# Tuning a nanobody against a MoaD/ThiS family protein

A single tyrosine, set in a helix, was the only aromatic residue in an otherwise largely polar and acidic binding site. The site belonged to the target, a MoaD/ThiS family protein from Methanogenium, and the binder was a nanobody. All structures and outcomes here came from computer modelling and remain plausible but untested predictions.

Target sequence: MKITIRSFARFREIFGEARTIETTGDAKPKNVLYSLCEDEGCTELLFVPDGTLHPHITVMLNGKRLSARETEETTLTAGDVLVIYPPVSGG

Starting nanobody: QVQLVESGGGLVQAGGSLRLSCAASGFTGPIFLMAWYRQAPGKEREWVAAIKVKNGKTKYADSVKGRFTISRDNAKNTVYLQMNSLKPEDTAVYYCYVISYSDYWGQGTQVTVSA

Backbone model:
């Protein structure tokens, strides 16, 4: 199935504004993003060594912001759109 | 169907060694990362070590650096954890963990390190 990833701010410069990824039918948002990073050779940009997303990276699915747990547990469907952007300063 | 089969756990005295294995099968998509986690009684599951499939790069938790080595047999989709200089604090159930387009966990293998 095909998933679209839209990237904002500095992520747009690395991944491009939009990219389509072909996945298996059981794909989760976190895992699709892992695949994107493997393709660009930059897993450390989004992921810590244990395979989880860096905290404070924003992930949206079809306009809804996902929690970290939801990025791991939500099953994607064909034509879904993921949006990513980096942490804003506010820590 | 996806299967992760762990082996190599057991009872060992402090200062001893064990080698854990995890054989991965049934994947229809690519494997991106293979890793080990552990969970001691009454504690949260914690990451131990990981190896990236594409480039073989390894990473370790600070508590195991210099004592544990993660490695992989590319031909068999098998990941290993060589555990040396074991301490009682290493006592836990050790879980194989695989990142593909979804996450997969093994059933766990018990490691017990006696003082």
């Amino acid at each position: 199935m095909k998933i679209t990833i839209r990237s904002f701010a500095r992520f747009r410069e690395i991944f491009g504004e939009a990219r389509t990824i072909e996945t298996t039918g059981d794909a989760k948002p976190k895992n699709v993003l892992y695949s994107l990073c493997e393709d660009e050779g930059c897993t450390e940009l989004l992921f810590v060594p244990d395979g989880t997303l860096h905290p404070h990276i924003t992930v949206m699915l079809n306009g809804k912001r996902l929690s970290a747990r939801e990025t791991e547990e939500t099953t994607l469907t064909a034509g879904d759109v993921l949006v990513i952007y980096p942490p804003v300063s506010g820590g | 169907q996806v299967q992760l089969v762990e082996s190599g756990g057991g009872l060992v005295q402090a200062g001893g060694s064990l080698r854990l294995s995890c054989a991965a099968s049934g994947f229809t998509g690519p494997i991106f990362l293979m890793a080990w986690y552990r969970q001691a009684p009454g504690k949260e599951r914690e990451w131990v070590a990981a190896i990236k499939v594409k480039n073989g790069k390894t990473k370790y938790a600070d508590s195991v650096k210099g004592r544990f080595t993660i490695s992989r047999d590319n031909a068999k989709n098998t990941v290993y954890l060589q555990m040396n200089s074991l301490k009682p604090e290493d006592t836990a159930v050790y879980y194989c963990y695989v990142i593909s387009y979804s996450d997969y966990w093994g059933q766990g293998t018990q490691v017990t390190v006696s003082a």

Numbering runs sequentially along each chain, without an antibody scheme. Every edit was to the nanobody, and each variant was compared with the template, the best design up to that point.

## 1. K59Y

K59Y was predicted to improve binding. Lys59, in CDR2, had only grazed the target's Pro49. Tyrosine rested against that proline and hydrogen-bonded to the target's Glu44, suggesting that this spot suited a ring with a polar tip. The edit entered the template.

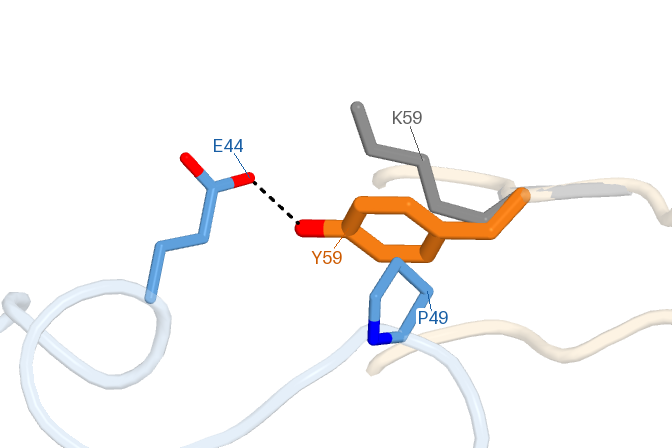
K59Y beside Glu44 and Pro49, with the old side chain gray, the new one orange and target residues blue. Each close-up shows one of several predicted models, with close polar atoms joined by dashes; the discussion ignores those that don't recur across predictions.

## 2. Y104D

Y104D was predicted to be strongly deleterious. Tyr104, in CDR3, had hydrogen-bonded to the target's Asp26, and without it the model could not place the nanobody reliably. Aspartate probably set one negative charge against another.

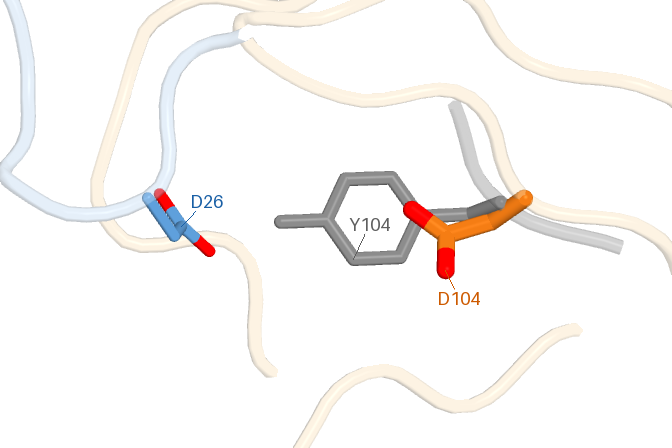
Y104D with the target's Asp26.

## 3. T28L/K54Y

Together, T28L and K54Y were predicted to impair binding severely. In CDR1, leucine merely brushed the target's Thr24, as threonine had. In CDR2, tyrosine lost Lys54's hydrogen bond to the target's Glu38 backbone, while the nanobody's Lys52 traded its salt bridge with Glu38 for one with Glu44. The contacts cast suspicion on K54Y, though this pair could not establish its role.

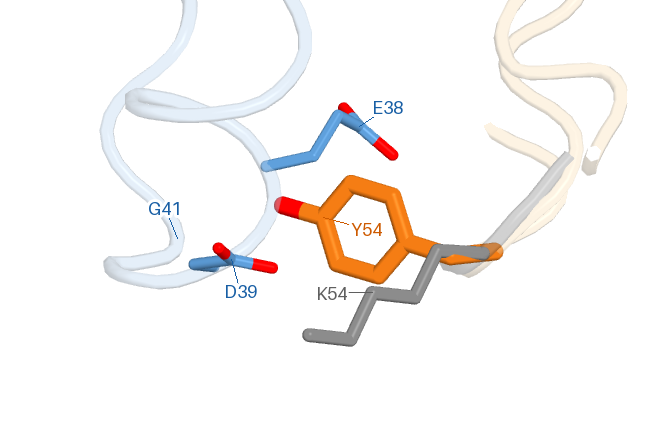
K54Y with the target's Glu38, Asp39 and Gly41.

## 4. S100D

For S100D, the predicted effect was highly deleterious. Ser100, in CDR3, had bonded through its backbone to the target's Asn31, and the variant had no dependable docked structure. Aspartate has the same backbone, so that contact did not explain the result.

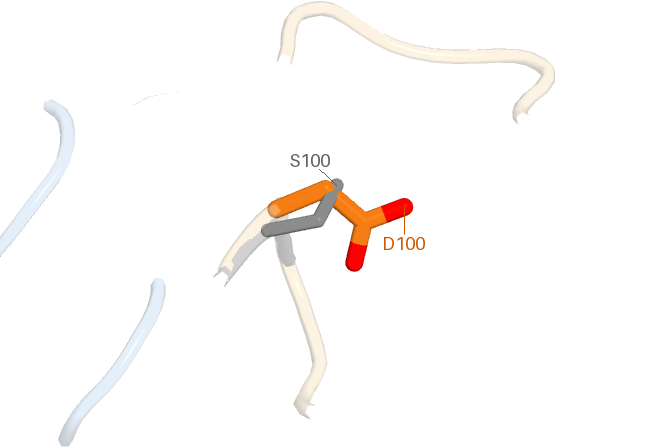
S100D, with no target residue near enough to be drawn.

## 5. Y59T/Y101D

The pair Y59T/Y101D was predicted to impair binding greatly. Thr59 still lay against the target's Pro49 but lost the bond to Glu44. Tyr101, in CDR3, had nestled against the target's Thr23, Ala27 and Ser35, hydrogen-bonding to Ser35 and the backbones of Glu22 and Lys28. Aspartate kept none of this and only skimmed Asn31.

Nearby, the nanobody's Tyr104 let go of Asp26, and its Asp103 came close to the like-charged Glu72. Either edit could have contributed to the loss.

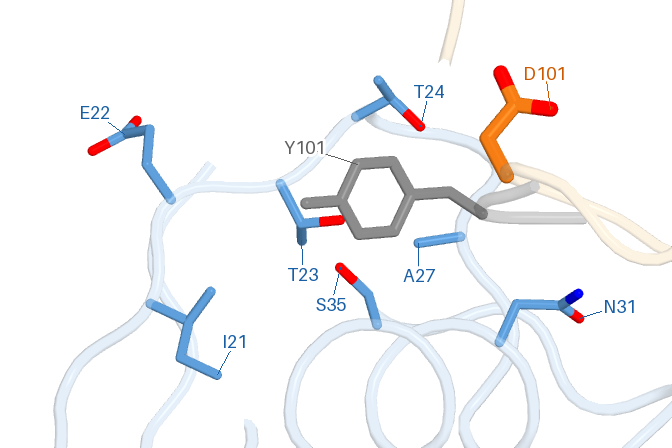
Y101D amid target residues including Glu22, Thr23, Ala27 and Ser35.

## 6. K54Y

On its own, K54Y was predicted to be strongly deleterious. The lysine's bond to the target's Glu38 backbone gave way to an uncertain binding arrangement. This edit was therefore enough to account for variant 3, perhaps because a flexible, positive side chain suited the acidic helix better than a bulky ring.

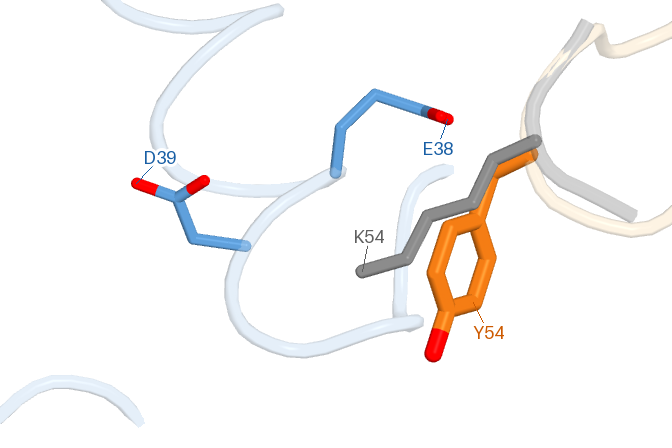
K54Y with the target's Glu38 and Asp39.

## 7. Y101S

Y101S was predicted to impair binding. Serine lost the tyrosine's packing and hydrogen bonds, making only glancing contact with the target's Asn31, and the nanobody's Tyr104 again released Asp26. A hydroxyl alone apparently could not replace the ring's reach and bulk.

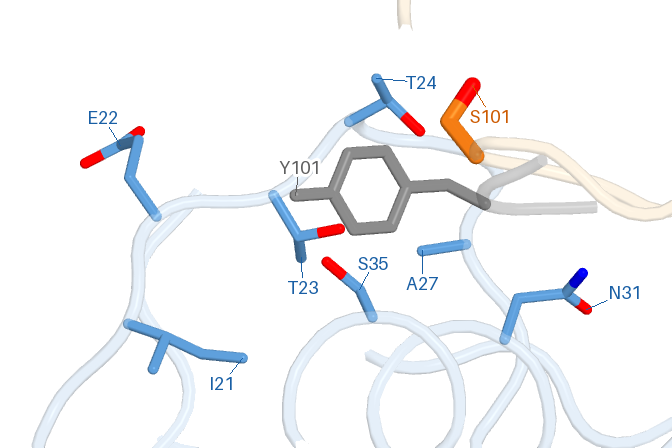
Y101S amid target residues including Glu22, Thr23, Ala27 and Ser35.

## 8. T28G

T28G was predicted to be neutral. Glycine, like threonine, hardly met the target's Thr24, so this CDR1 side chain seemed to contribute little. The template kept Thr28.

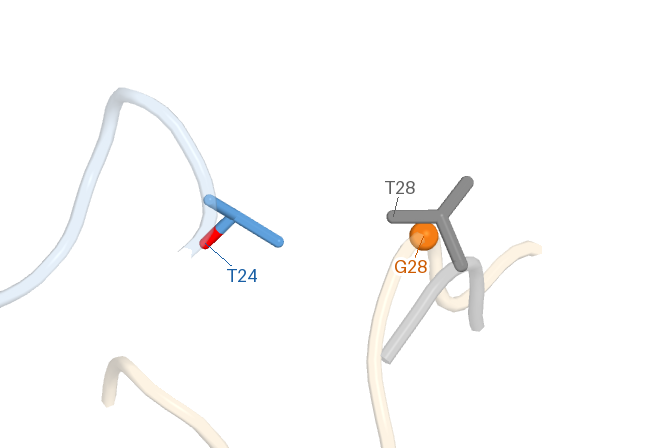
T28G with the target's Thr24.

## 9. D103E

Binding was predicted to be greatly impaired by D103E. Asp103, in CDR3, had formed a salt bridge with the target's Lys30 and a hydrogen bond with Asn31. Glutamate preserved the charge, yet no convincing complex emerged. Its extra methylene may have carried the carboxylate out of position.

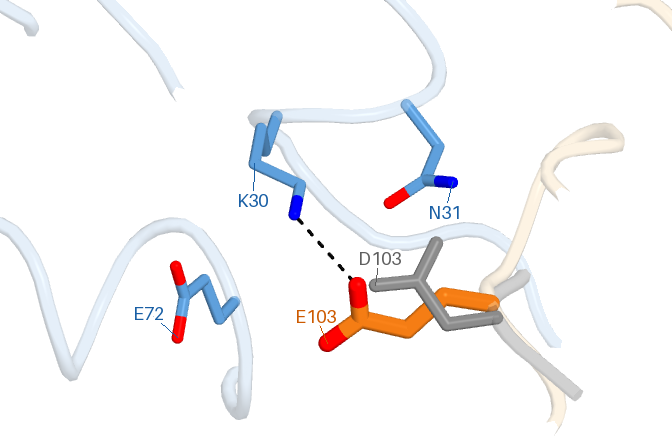
D103E with the target's Lys30, Asn31 and Glu72.

## 10. S102N

S102N was predicted to be beneficial. Asparagine kept this CDR3 position's backbone bond to the target's Asn31, added a hydrogen bond to the Asp26 backbone and leaned on Lys28. The nanobody's Tyr101 also gained contact with the target's Ile21. The longer amide probably reached a loop that serine could not, and the edit was carried forward.

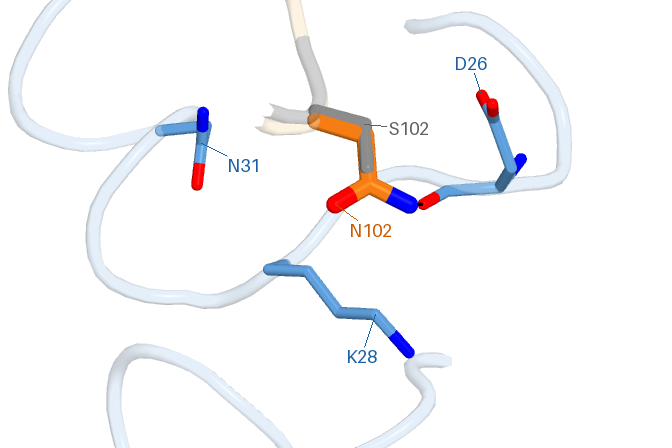
S102N with the target's Asp26, Lys28 and Asn31.

## 11. N102E

The prediction for N102E was a severe impairment of binding. With Asn102's contacts to the target's Asp26, Lys28 and Asn31 disturbed, the docking became unreliable. A glutamate side chain cannot donate a hydrogen bond as an amide does, and Asp26 may have repelled it.

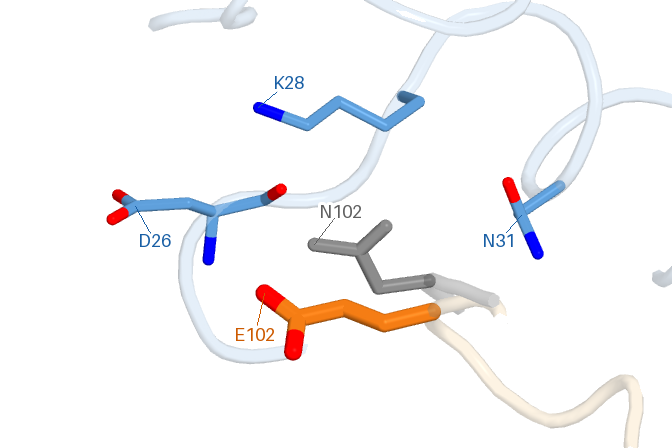
N102E with the target's Asp26, Lys28 and Asn31.

## 12. Y59E/Y101A

Combined, Y59E and Y101A were predicted to be highly deleterious. The model settled on no clear complex. Glutamate would have faced the target's acidic Glu44, and alanine would have vacated the space between Thr23, Ala27 and Ser35. Both were plausible causes, and neither edit was tested alone.

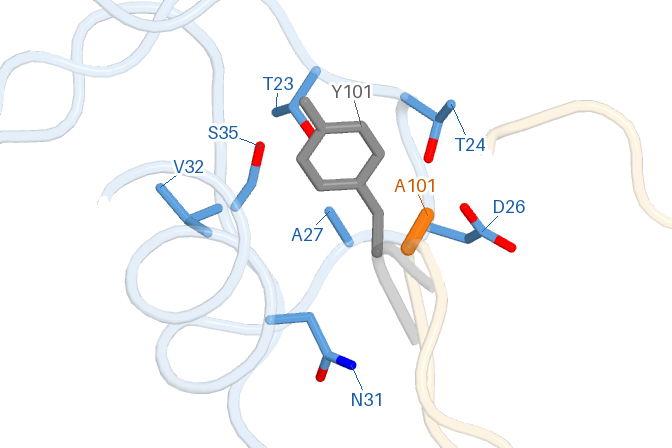
Y101A amid target residues including Thr23, Ala27, Val32 and Ser35.

## 13. F32Q/Y59I

F32Q with Y59I was predicted to impair binding sharply. Phe32, in CDR1, had lain against the target's helix at Tyr34, Ser35 and Glu38, while Tyr59 had engaged Glu44 and Pro49. Without the two rings, the nanobody's placement was doubtful. Lost aromatic packing or the missing hydroxyl may have mattered, but the edits could not be separated.

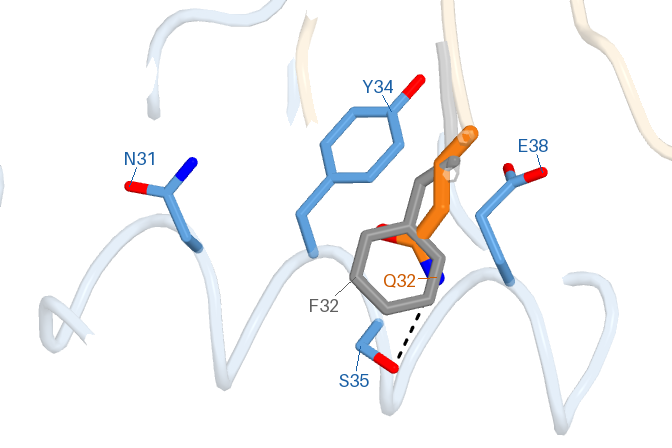
F32Q with the target's Asn31, Tyr34, Ser35 and Glu38.

## 14. K52R/Y97T

K52R/Y97T was predicted to improve binding. In CDR2, arginine kept the lysine's salt bridge to the target's Glu38 and hydrogen bond to Thr43, and also packed against Thr43. In CDR3, threonine gave up Tyr97's bond to the target's Lys30 and found no stable partner.

The nanobody's Tyr59 gained packing against Glu44, while its Phe32 lost contact with Glu38 and its Ile99 with Tyr34. Arginine's broad, charged end may have fitted better, but neither edit could be credited alone. Both joined the template.

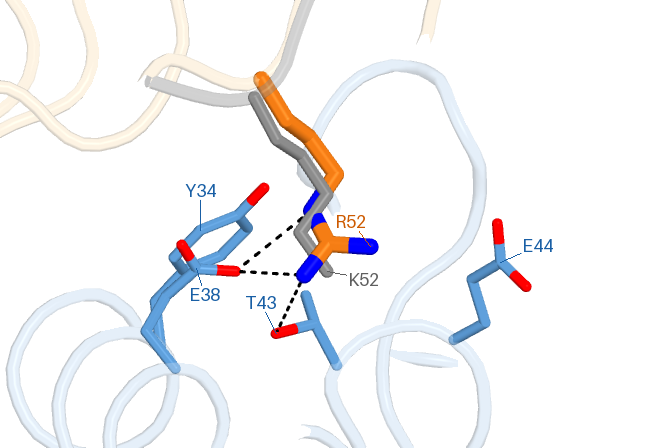
K52R with the target's Tyr34, Glu38, Thr43 and Glu44.

## 15. G29R

G29R was predicted to be deleterious. In CDR1, arginine pressed against the target's Thr24, which glycine had only grazed, and the nanobody's Phe32 regained Glu38. However, its Tyr101 and Tyr104 lost their bonds to Glu22 and Asp26, and its Tyr59 stopped packing against Glu44. The added bulk may have nudged the nanobody away from more valuable contacts.

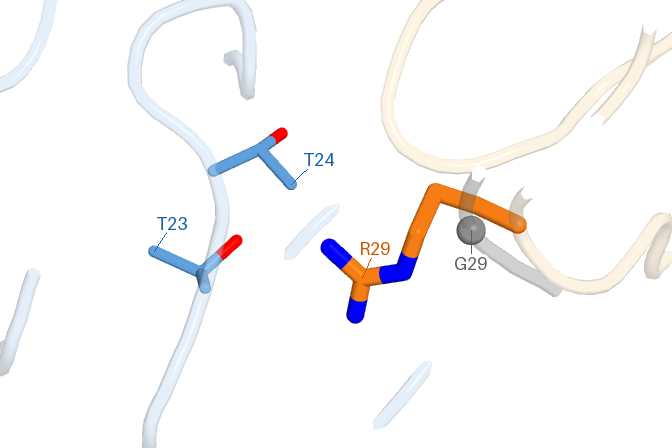
G29R with the target's Thr23 and Thr24.

## 16. N102T

With N102T, binding was predicted to be impaired. Threonine still touched the target's Asp26 but lost the hydrogen bonds to Asp26 and Asn31 and the packing against Lys28. Its short, branched side chain probably lacked the amide's reach.

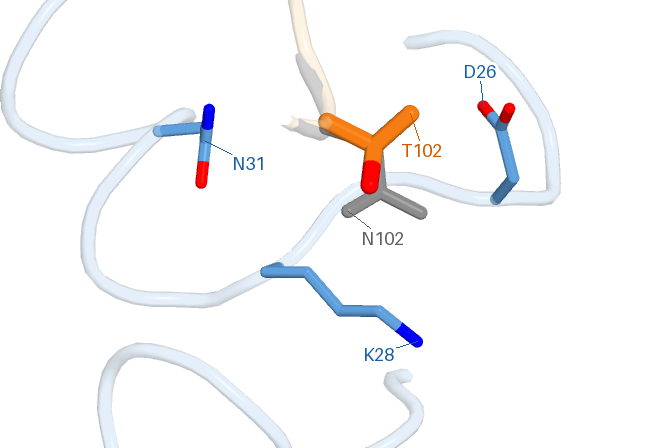
N102T with the target's Asp26, Lys28 and Asn31.

## 17. D103W

D103W was predicted to be strongly deleterious. Tryptophan removed the carboxylate that had engaged the target's Lys30 and Asn31, and no trustworthy complex was found. Taken with D103E, this suggested that the position needed both negative charge and a short side chain.

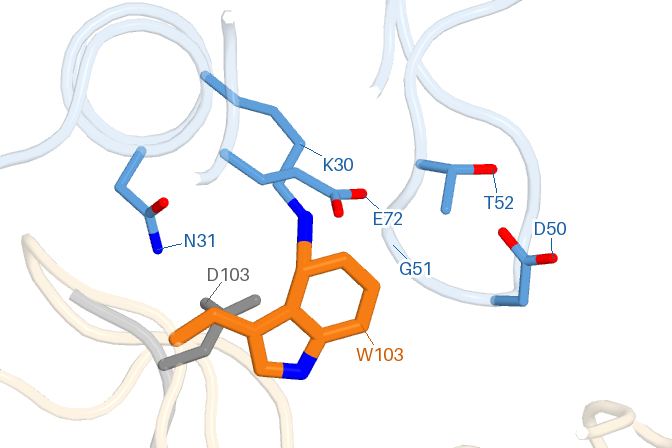
D103W amid target residues including Lys30, Asn31, Asp50 and Glu72.

## What this target wants from a binder

The best design was variant 14, carrying K52R/K59Y/Y97T/S102N. It was predicted to bind far better than the starting nanobody, with a confidently modelled interface.

Final nanobody: QVQLVESGGGLVQAGGSLRLSCAASGFTGPIFLMAWYRQAPGKEREWVAAIRVKNGKTYYADSVKGRFTISRDNAKNTVYLQMNSLKPEDTAVYYCTVISYNDYWGQGTQVTVSA

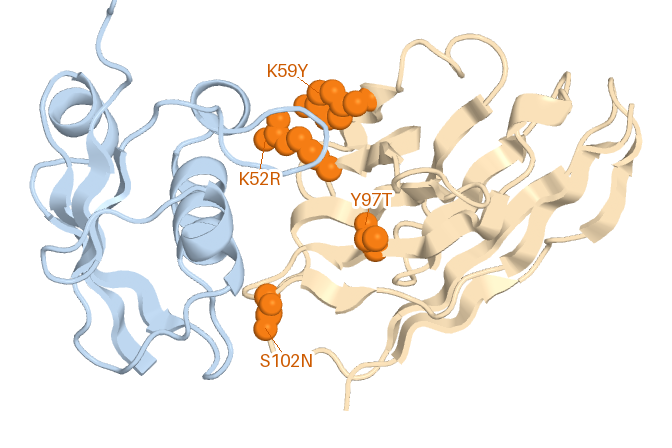
The whole final complex, with the target pale blue, the nanobody pale orange and side chains that differ from the start as orange spheres.

The predictions favored a closely fitted CDR3: serine at 100, a large tyrosine at 101 between the target's strand and helix, an amide at 102 reaching the Asp26 backbone, a short acid at 103 for Lys30 and Asn31, and a tyrosine at 104 bonding to Asp26.

In CDR2, they favored positive side chains at 52 and 54 near the target's Glu38, and tyrosine at 59 across Glu44 and Pro49. The nanobody's Phe32 covered the target's Tyr34, though it was never edited alone. Its framework Tyr37 and Trp47 met the loop around Asp50, and its Lys57 paired with Glu44, all untested by edits.

The predictions disfavored acids at nanobody positions 100, 102 and 104, shrinking Tyr101, enlarging Asp103, a ring at 54 and a bulky arginine at 29. On this acidic surface, side-chain length and hydrogen-bond geometry appeared to matter alongside charge.